Mutational analysis of a minibinder against Bdellovibrio excinuclease ABC subunit A

The target was excinuclease ABC subunit A from Bdellovibrio, possibly a single domain of it.

Target sequence: MKSLILASLLIGSSAFADTTLFNCVVPAQTPSVKATVVLADDQSADFVTLTVVEKKGTSTFFFQGDKGSVTEQVKAGSLQFLAMTEQSAQGADGVIVNTGLFSINADQKGAFSGLLLAKGNIYPLSCSK

Starting binder sequence: MSEEEFERLKELMVLFVETIKKAVKEKDWSVFFENSLEFSEMVRLIFSLSPEQRKEFLKFMEELAEGMGPEARKRFEPLIEHVKAYFNQ

Co-folded model of the target and the binder:
């Protein structure tokens, strides 16, 4: 049974864990605010989870792009997205809450830096792969 | 950093503050994507300032904050306090 063996190999080779694309901190002598960007192992789309950990708790944001689009951005030396949660809404003061505007770019040495705009805050970021 | 890089950083901070003001006025924070390369450079430069330049830069940030309306200032001042804490450690 010729094609079953080949299909088993393909299924096994596609069973990968999610990939951590970036580990970011807000620069500090002892960093306490961290942001992690994870790309899900999915064949149809690029699903990104942005997790922000700080003293007051953890926030999770989601972004979906076309398959390969996130990895193409990263190869080009950037990653930018607007991410939403189930609680995202525009408040009466015009602030869109529970969103994440994430934008990092590589310098000439390949180090990534940028901003996270989330929860009404501005987070300067230093990131490593 | 060089004096040229320090003057560049001050220009980037002005752009950043003007972008906060625009985002507040237009109620649209996605305007930050328009200058994402500039803001990445700004972040890198702030946390690479030499000890000799830190006090002057903090004064510059505080002066910029004094020229902001209250809603834009609420967004910017926490960054100033974080940068001050970073420089004083």
């Amino acid at each position: 049974m010729k094609s079953l063996i080949l299909a088993s190999l393909l299924i096994g080779s596609s069973a990968f864990a999610d990939t951590t694309l970036f580990n970011c901190v807000v620069p500090a002598q002892t960093p306490s605010v961290k942001a992690t960007v994870v790309l899900a192992d999915d064949q149809s789309a690029d699903f990104v989870t942005l997790t922000v950990v700080e003293k007051k708790g953890t926030s999770t944001f989601f972004f979906q792009g076309d398959k390969g689009s996130v990895t193409e951005q990263v190869k080009a030396g950037s990653l930018q997205f607007l991410a939403m949660t189930e609680q995202s809404a525009q408040g009466a003061d015009g602030v869109i809450v529970n969103t994440g505007l994430f934008s990092i770019n590589a310098d000439q040495k390949g180090a990534f830096s940028g901003l996270l705009l989330a929860k009404g805050n501005i987070y300067p970021l230093s990131c490593s792969k | 950093m060089s004096e040229e890089e320090f003057e560049r950083l001050k220009e980037l901070m002005v752009l950043f503050v003007e972008t906060i003001k625009k985002a507040v006025k237009e109620k649209d924070w996605s305007v930050f994507f328009e200058n994402s390369l500039e803001f990445s450079e700004m972040v890198r430069l702030i946390f690479s300032l030499s000890p000799e330049q830190r006090k002057e830069f903090l004064k510059f940030m505080e002066e910029l904050a004094e020229g902001m309306g209250p809603e834009a200032r609420k967004r910017f001042e926490p960054l100033i306090e974080h940068v001050k804490a970073y420089f004083n450690q």

None of these binders was made or assayed, and all structures and binding effects are predictions.

Design 1 carried Ile20Leu + Phe33Arg. Owing to these mutations, the predicted complex weakened greatly, and the starting sequence remained the baseline. Binder Phe33, in helix 2, had rested against target strand residues Gln80, Phe81, Leu82, Leu101 and Ser103, whereas Ile20, in helix 1, only grazed target Ile122. The variant could not be placed reliably. A charge on the largely nonpolar Phe33 site was plausibly the greater cost, although the mutations were not separated.

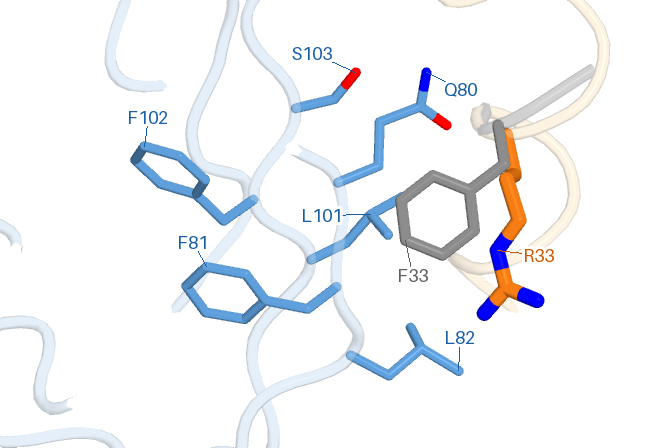
Phe33Arg is shown with the old side chain in gray, the new one in orange, and target residues including Gln80, Phe81, Leu82 and Leu101 in blue. In every panel, a dashed line is a polar contact in that particular model; the text follows the consensus of the predictions, so the two can differ.

Design 2, Ser40Glu + Arg75Val, was predicted to associate far less readily than the baseline. Binder Ser40, in helix 2, had hydrogen-bonded to the target backbone at Asn105 and Ser113 and to the Asn105 side chain. Binder Arg75, in helix 4, had only brushed target Gly120 and Ile122. No dependable binding mode emerged, perhaps because glutamate was too long for a site where a small hydroxyl approached the backbone.

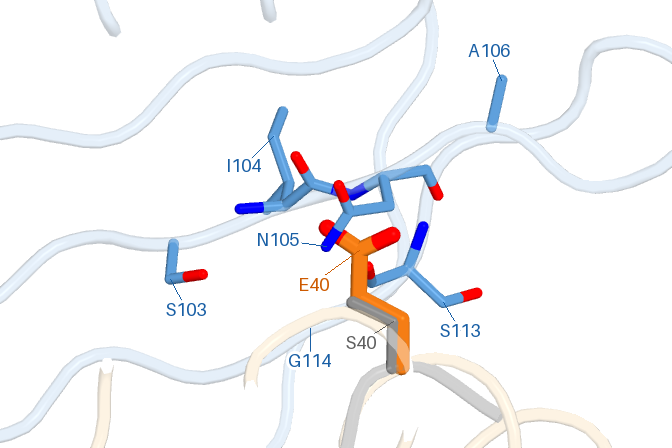
Ser40Glu is overlaid on the baseline pose beside target Asn105, Ser113 and Gly114.

Design 3 introduced Phe33Val + Arg75Glu. As a result, much of the predicted affinity was lost, and the binder's position became uncertain. Valine probably could not span the target surface from Gln80 to Leu101 that the ring had covered, and it is also a poorer helix former. The charge reversal at binder position 75 may have contributed.

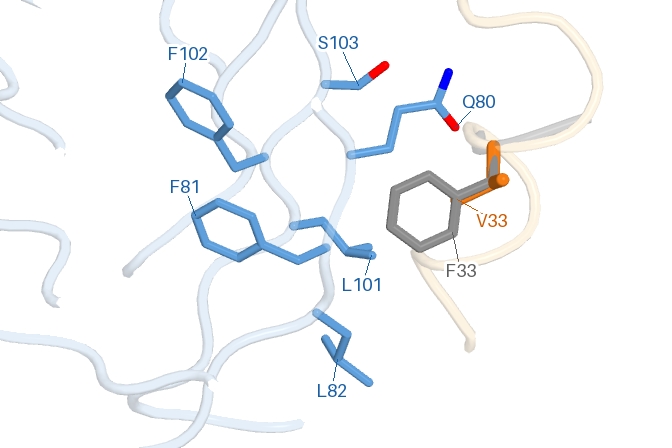
Phe33Val is superimposed on the baseline pose with target Gln80, Phe81, Leu82 and Leu101.

For design 4, Phe32Asn + Arg75Met, the net result was much poorer predicted binding. Binder Phe32, in helix 2, had lain against target Leu117, and no convincing arrangement was found for the variant. A small polar amide would be a poor partner for leucine, which suggests a larger role for this mutation than for the loss of the marginal Arg75 contacts.

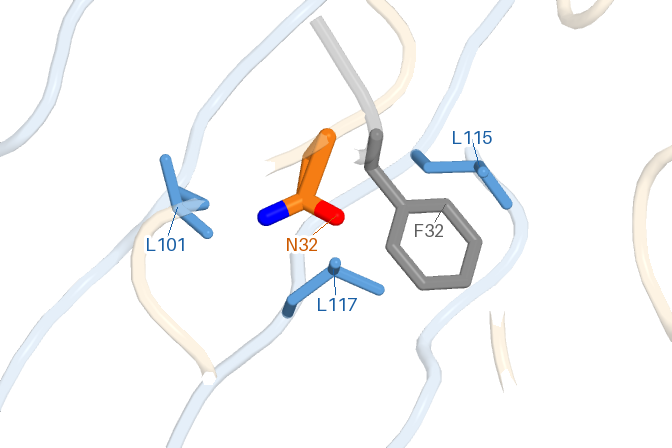
Phe32Asn is placed on the baseline pose near target Leu101, Leu115 and Leu117.

Design 5 combined Phe47Ile + His82Gln, owing to which the modelled complex weakened sharply and lost its defined geometry. Binder Phe47, in helix 2, had contacted target Pro27 and Pro124. Binder His82, in helix 4, had touched target Val26 and hydrogen-bonded to the Pro27 backbone. Flat aromatic rings often pack well against proline, so removing both from this region may have been costly.

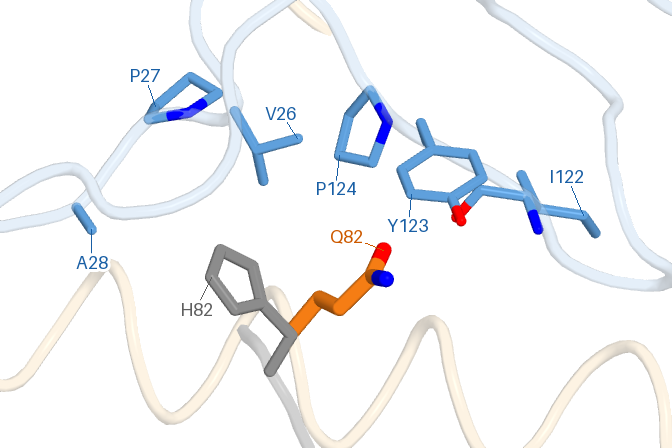
His82Gln is overlaid on the baseline pose among target Val26, Pro27, Tyr123 and Pro124.

Design 6, Ser36His + Tyr86Phe, was expected to engage the target much less readily than the baseline. Binder Ser36, in helix 2, had hydrogen-bonded to target Gln80 and, through its backbone, to Asn105. Binder Tyr86, in helix 4, had leaned on target loop residues Pro27 and Ala28. The new contacts could not be assigned. Histidine may have crowded the target strands, but a cost from losing the tyrosine hydroxyl could not be excluded.

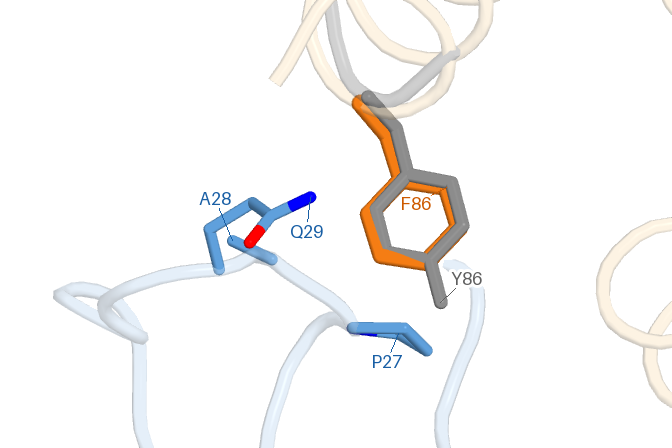
Tyr86Phe is superimposed on the baseline pose beside target Pro27, Ala28 and Gln29.

In design 7, as a result of Ile20Leu + Phe39Leu, computed affinity fell steeply. Binder Phe39, in helix 2, had met target Leu115, while Ile20 had scarcely reached target Ile122. Both replacements preserved nonpolar character, yet no reliable complex was obtained, suggesting that side-chain shape or volume mattered at one or both sites.

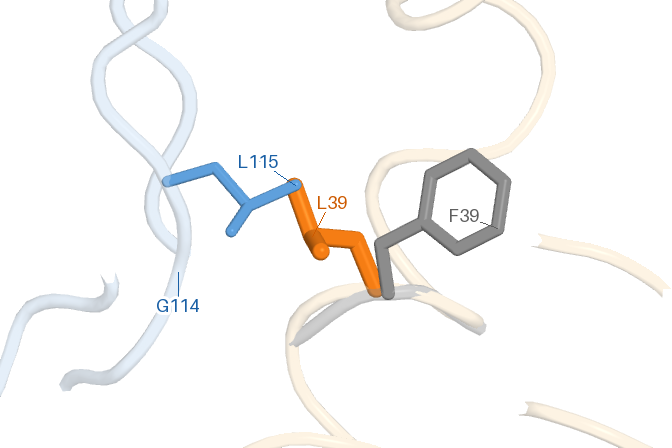
Phe39Leu is placed on the baseline pose next to target Gly114 and Leu115.

The overall effect in design 8, Phe47Asp + Leu79Tyr, was far poorer predicted binding. Binder Phe47 and Leu79, from helices 2 and 4, had converged on target Pro124, and the variant had no well-defined orientation. Aspartate would bring a charge to the nonpolar proline surface, and tyrosine might not fit the space that leucine had occupied.

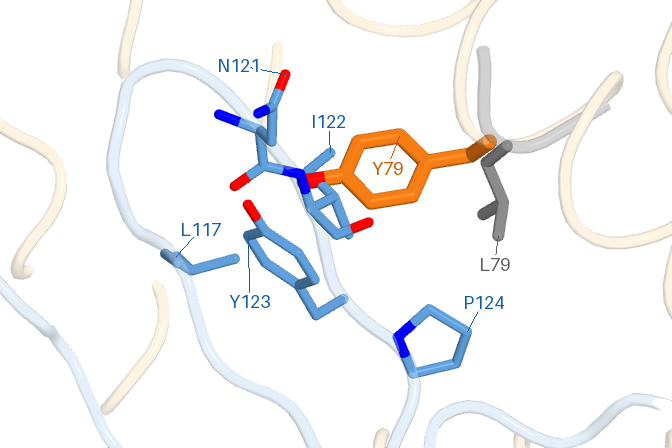
Leu79Tyr is overlaid on the baseline pose near target Ile122, Tyr123 and Pro124.

Design 9 carried Leu37Gln + Phe47Tyr. Owing to this pair, the predicted complex strengthened greatly, and the design became the baseline. In binder helix 2, Gln37 kept leucine's packing against target Asn105 and added a hydrogen bond to it, while Tyr47 preserved the ring contacts with target Pro27 and Pro124. Elsewhere, binder Phe32 reached target Leu115 and binder Arg44 bonded to the Asn105 backbone, although binder His82 lost its bond to Pro27. The gain may have come from the added polar contacts, the tyrosine or both.

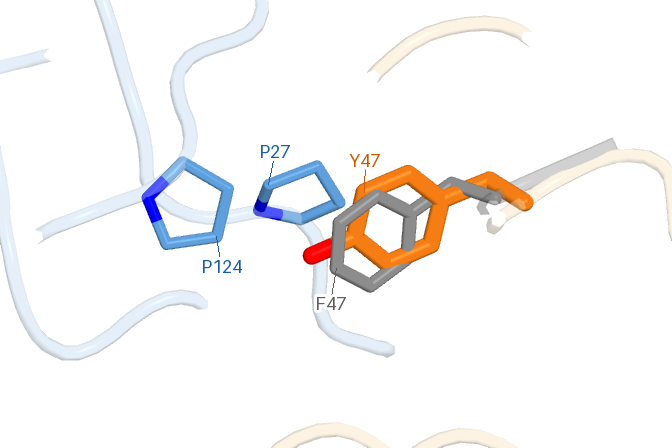
Phe47Tyr is shown with target Pro27 and Pro124.

Design 10, Gln37Tyr + Ser40Asn, was modelled as associating far less readily than this new baseline. Both original binder residues had hydrogen-bonded to target Asn105, and Ser40 also to the backbone of target Ser113. The variant's placement was unreliable. Although both replacements can form hydrogen bonds, their greater bulk probably disturbed the close approach of helix 2.

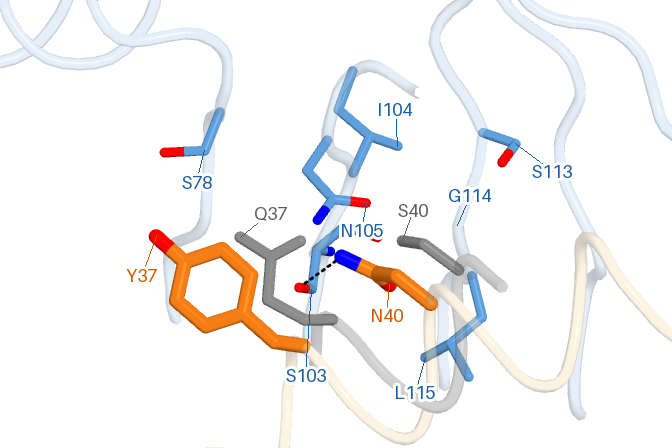
Gln37Tyr + Ser40Asn is shown with target Ser103, Asn105, Ser113 and their neighbors.

Design 11 introduced Phe16Asp + Tyr47Trp, with the result that predicted affinity dropped markedly and no trustworthy interface remained. Binder Phe16, in helix 1, had covered target Leu115 and Ile122, where burying a carboxylate would likely be unfavorable. Tryptophan kept binder position 47 aromatic but may have been too large beside target Pro27 and Pro124.

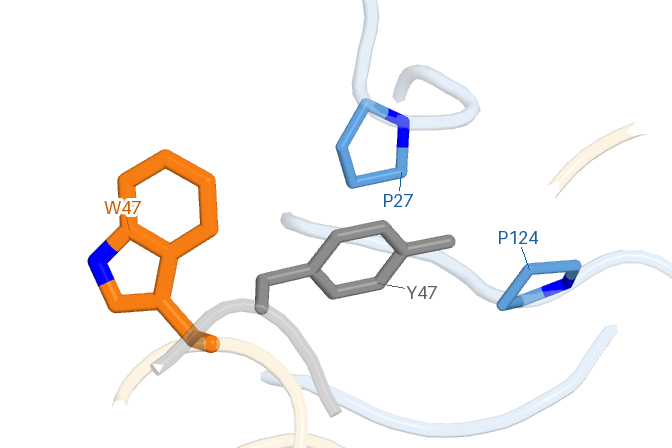
Tyr47Trp is superimposed on the baseline pose with target Pro27 and Pro124.

For design 12, Phe33Trp + Tyr47Met, the outcome was much poorer computed binding, with no settled docking position. The target surface around Phe81, Leu82 and Leu101 had accommodated phenylalanine and might not accept a wider ring. Methionine, meanwhile, lacked the flat face that binder Tyr47 had presented to the target prolines. Either change could have been responsible.

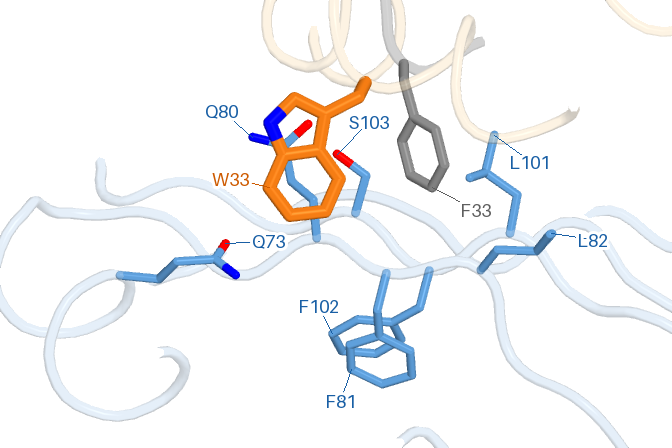
Phe33Trp is shown among target Gln80, Phe81, Leu82, Leu101 and Ser103.

In design 13, owing to Phe32Met + Arg44Met, the predicted complex became far weaker. In the baseline, binder Phe32 contacted target Leu115 and Leu117. Binder Arg44, also in helix 2, lay against target Asp107 and Ser113 and bonded to the Asn105 backbone. The variant gave no credible bound structure, possibly because methionine supplied neither the rigid ring nor the charged hydrogen-bond donor.

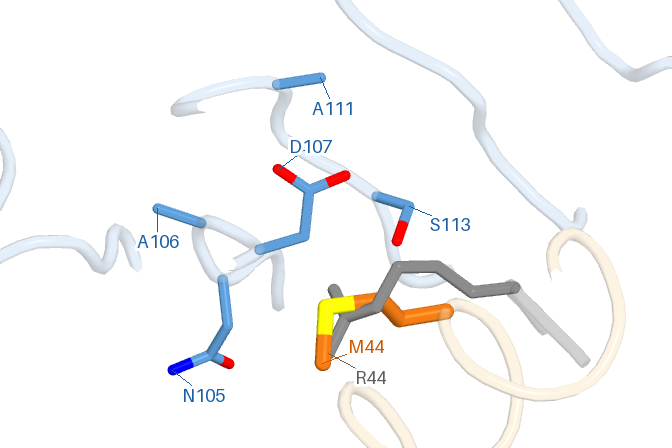
Arg44Met is shown beside target Asn105, Asp107 and Ser113.

Design 14, Gln37Leu + Pro78Ser, was predicted to associate more readily than the baseline and replaced it, with Tyr47 carried forward. Binder Pro78, in helix 4, had made no persistent contact, whereas Ser78 met target Asn121 and hydrogen-bonded to the Ile122 backbone. Binder Leu79, His82 and Phe32 gained contacts with target Ile122, Tyr123 and Leu101, respectively. The restored Leu37 still touched target Asn105 but no longer bonded to it. Also lost were the contact of binder Phe32 with target Leu115 and the bonds from binder Ser36 and Arg44 to target Gln80 and Asn105. Serine may have let helix 4 settle against the target strand, outweighing these losses, but it was not examined alone.

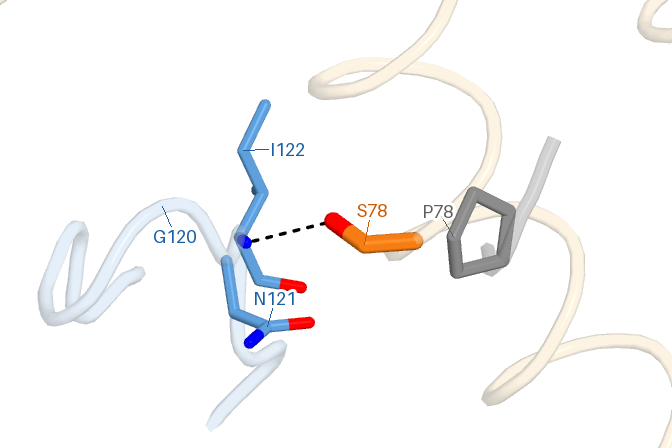
Pro78Ser is shown with target Gly120, Asn121 and Ile122.

In design 15, Phe16Leu + Leu37Glu resulted in no clear gain or loss of predicted affinity, and neither mutation was kept. Binder Leu16 only grazed target Leu115 and no longer reached Ile122, while Glu37 made slight contact with target Asn105. Binder Ser40 lost the bond from its own backbone to target Ser113. In possible compensation, binder Phe32 and Val43 gained packing against target Leu115 and Ser113, respectively, and Arg44 regained its bond to the Asn105 backbone.

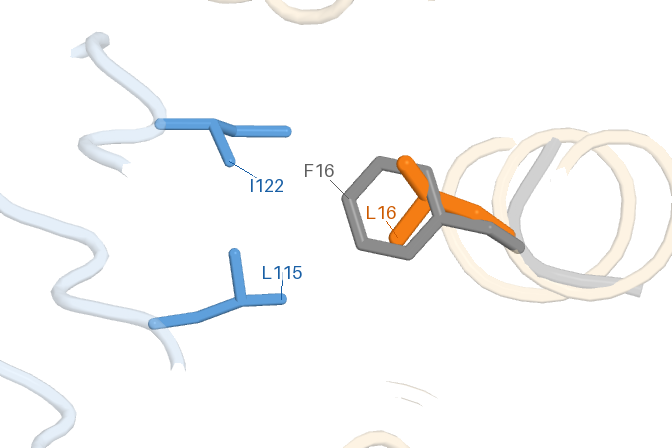
Phe16Leu is shown next to target Leu115 and Ile122.

The net effect in design 16, Arg44Phe + Tyr86Phe, was far poorer predicted binding, without a reliable pose. Binder Arg44 had lain against target Asp107, an acidic neighbor presumably better suited to arginine than to a nonpolar ring. As in design 6, any cost of removing the Tyr86 hydroxyl near target Pro27 and Ala28 was obscured by the accompanying mutation.

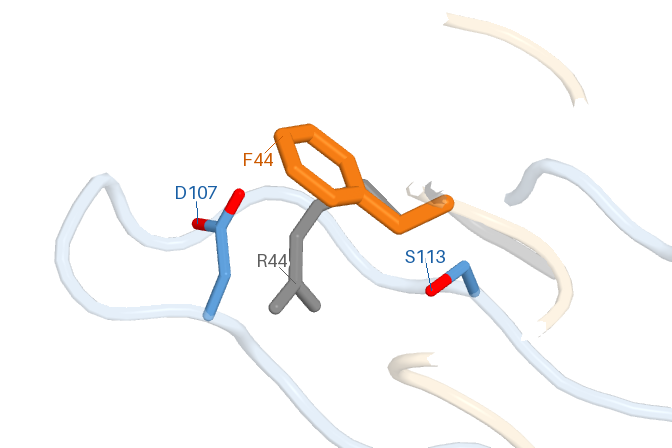
Arg44Phe is overlaid on the baseline pose beside target Asp107 and Ser113.

Design 17 carried Phe33Gly + Tyr47Leu, owing to which the modelled complex weakened severely and could not be defined. Glycine removed the side chain that had covered target Phe81, Leu82 and Leu101 and may also have destabilized helix 2. Leucine was probably an imperfect substitute for a ring against target Pro27 and Pro124.

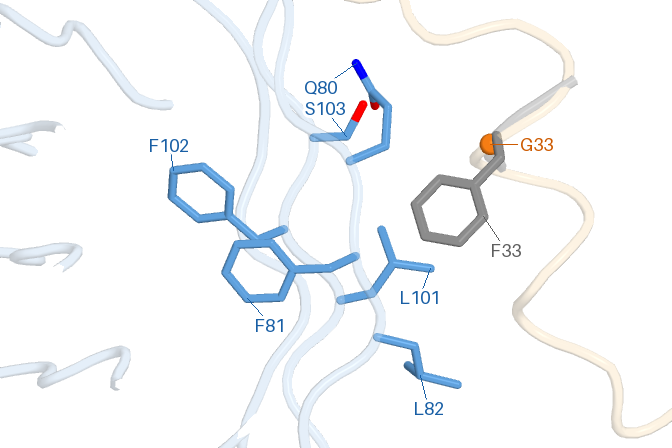
Phe33Gly is placed on the baseline pose with target Gln80, Phe81, Leu82 and Leu101.

Design 18, Phe16Gln + Ser40Asn, was expected to bind much less readily than the baseline, and its contacts were unresolved. Glutamine put a polar group where binder Phe16 had met target Leu115 and Ile122. Asparagine, as in design 10, may have been unable to reproduce the short-range bonds of binder Ser40 with target Asn105 and Ser113.

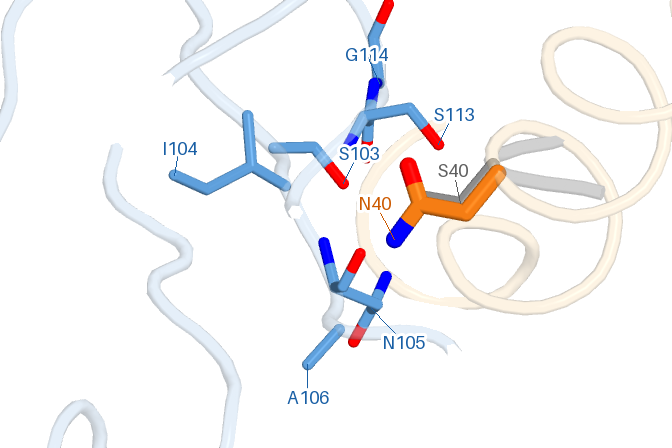
Ser40Asn is superimposed on the baseline pose near target Asn105, Ser113 and Gly114.

Design 19 introduced Lys27Tyr + Glu71Asp. Predicted affinity was essentially unchanged as a result, and the baseline was retained. Binder Lys27, in a loop, had touched target Gly94, and binder Glu71, in helix 4, had sat against the like-charged target Asp93. Neither replacement maintained a contact. These loop interactions may have contributed little, or relief of charge repulsion may have offset the lost packing.

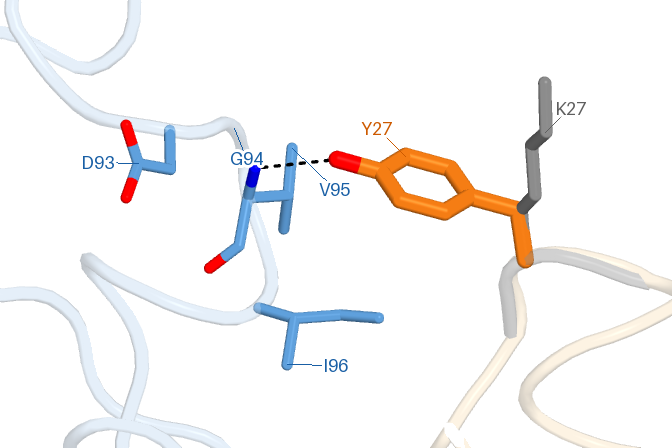
Lys27Tyr is shown with target Asp93, Gly94, Val95 and Ile96.

Design 14 was the best overall. It differed from the start by Phe47Tyr + Pro78Ser, and its predicted binding was far better, with a confidently modelled interface.

Final binder sequence: MSEEEFERLKELMVLFVETIKKAVKEKDWSVFFENSLEFSEMVRLIYSLSPEQRKEFLKFMEELAEGMGPEARKRFESLIEHVKAYFNQ

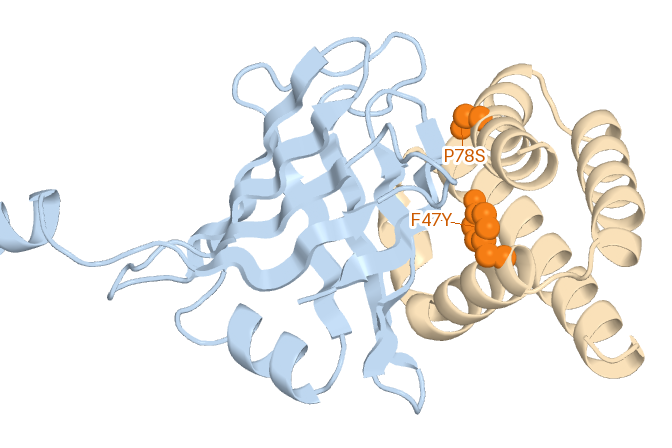
The whole final complex is shown with the target in pale blue, the binder in pale orange, and binder Tyr47 and Ser78 as orange spheres.

Because mutations were paired, the preferences at individual positions remain inferences. The predictions favored a binder whose helix 2 laid Phe32, Phe33 and Phe39 across the nonpolar target strands around Leu82, Leu101, Leu115 and Leu117, supported by Val43 and a nonpolar residue at position 16. They favored small serines at binder positions 36 and 40 near target Asn105, arginine at 44 beside target Asp107, and tyrosine at 47 against target Pro27 and Pro124. In helix 4, they favored Ser78 bonding to the target Ile122 backbone, with Leu79, His82 and Tyr86 covering the adjoining strand and loop.

Binder position 37 accepted leucine, glutamine or glutamate, and positions 27 and 71 also tolerated change. The designs with the poorest predicted binding pointed to avoiding charged or strongly polar groups on the nonpolar patches, larger side chains at 36 and 40, nonpolar replacements for Arg44, and changes in the size or shape of the central phenylalanines.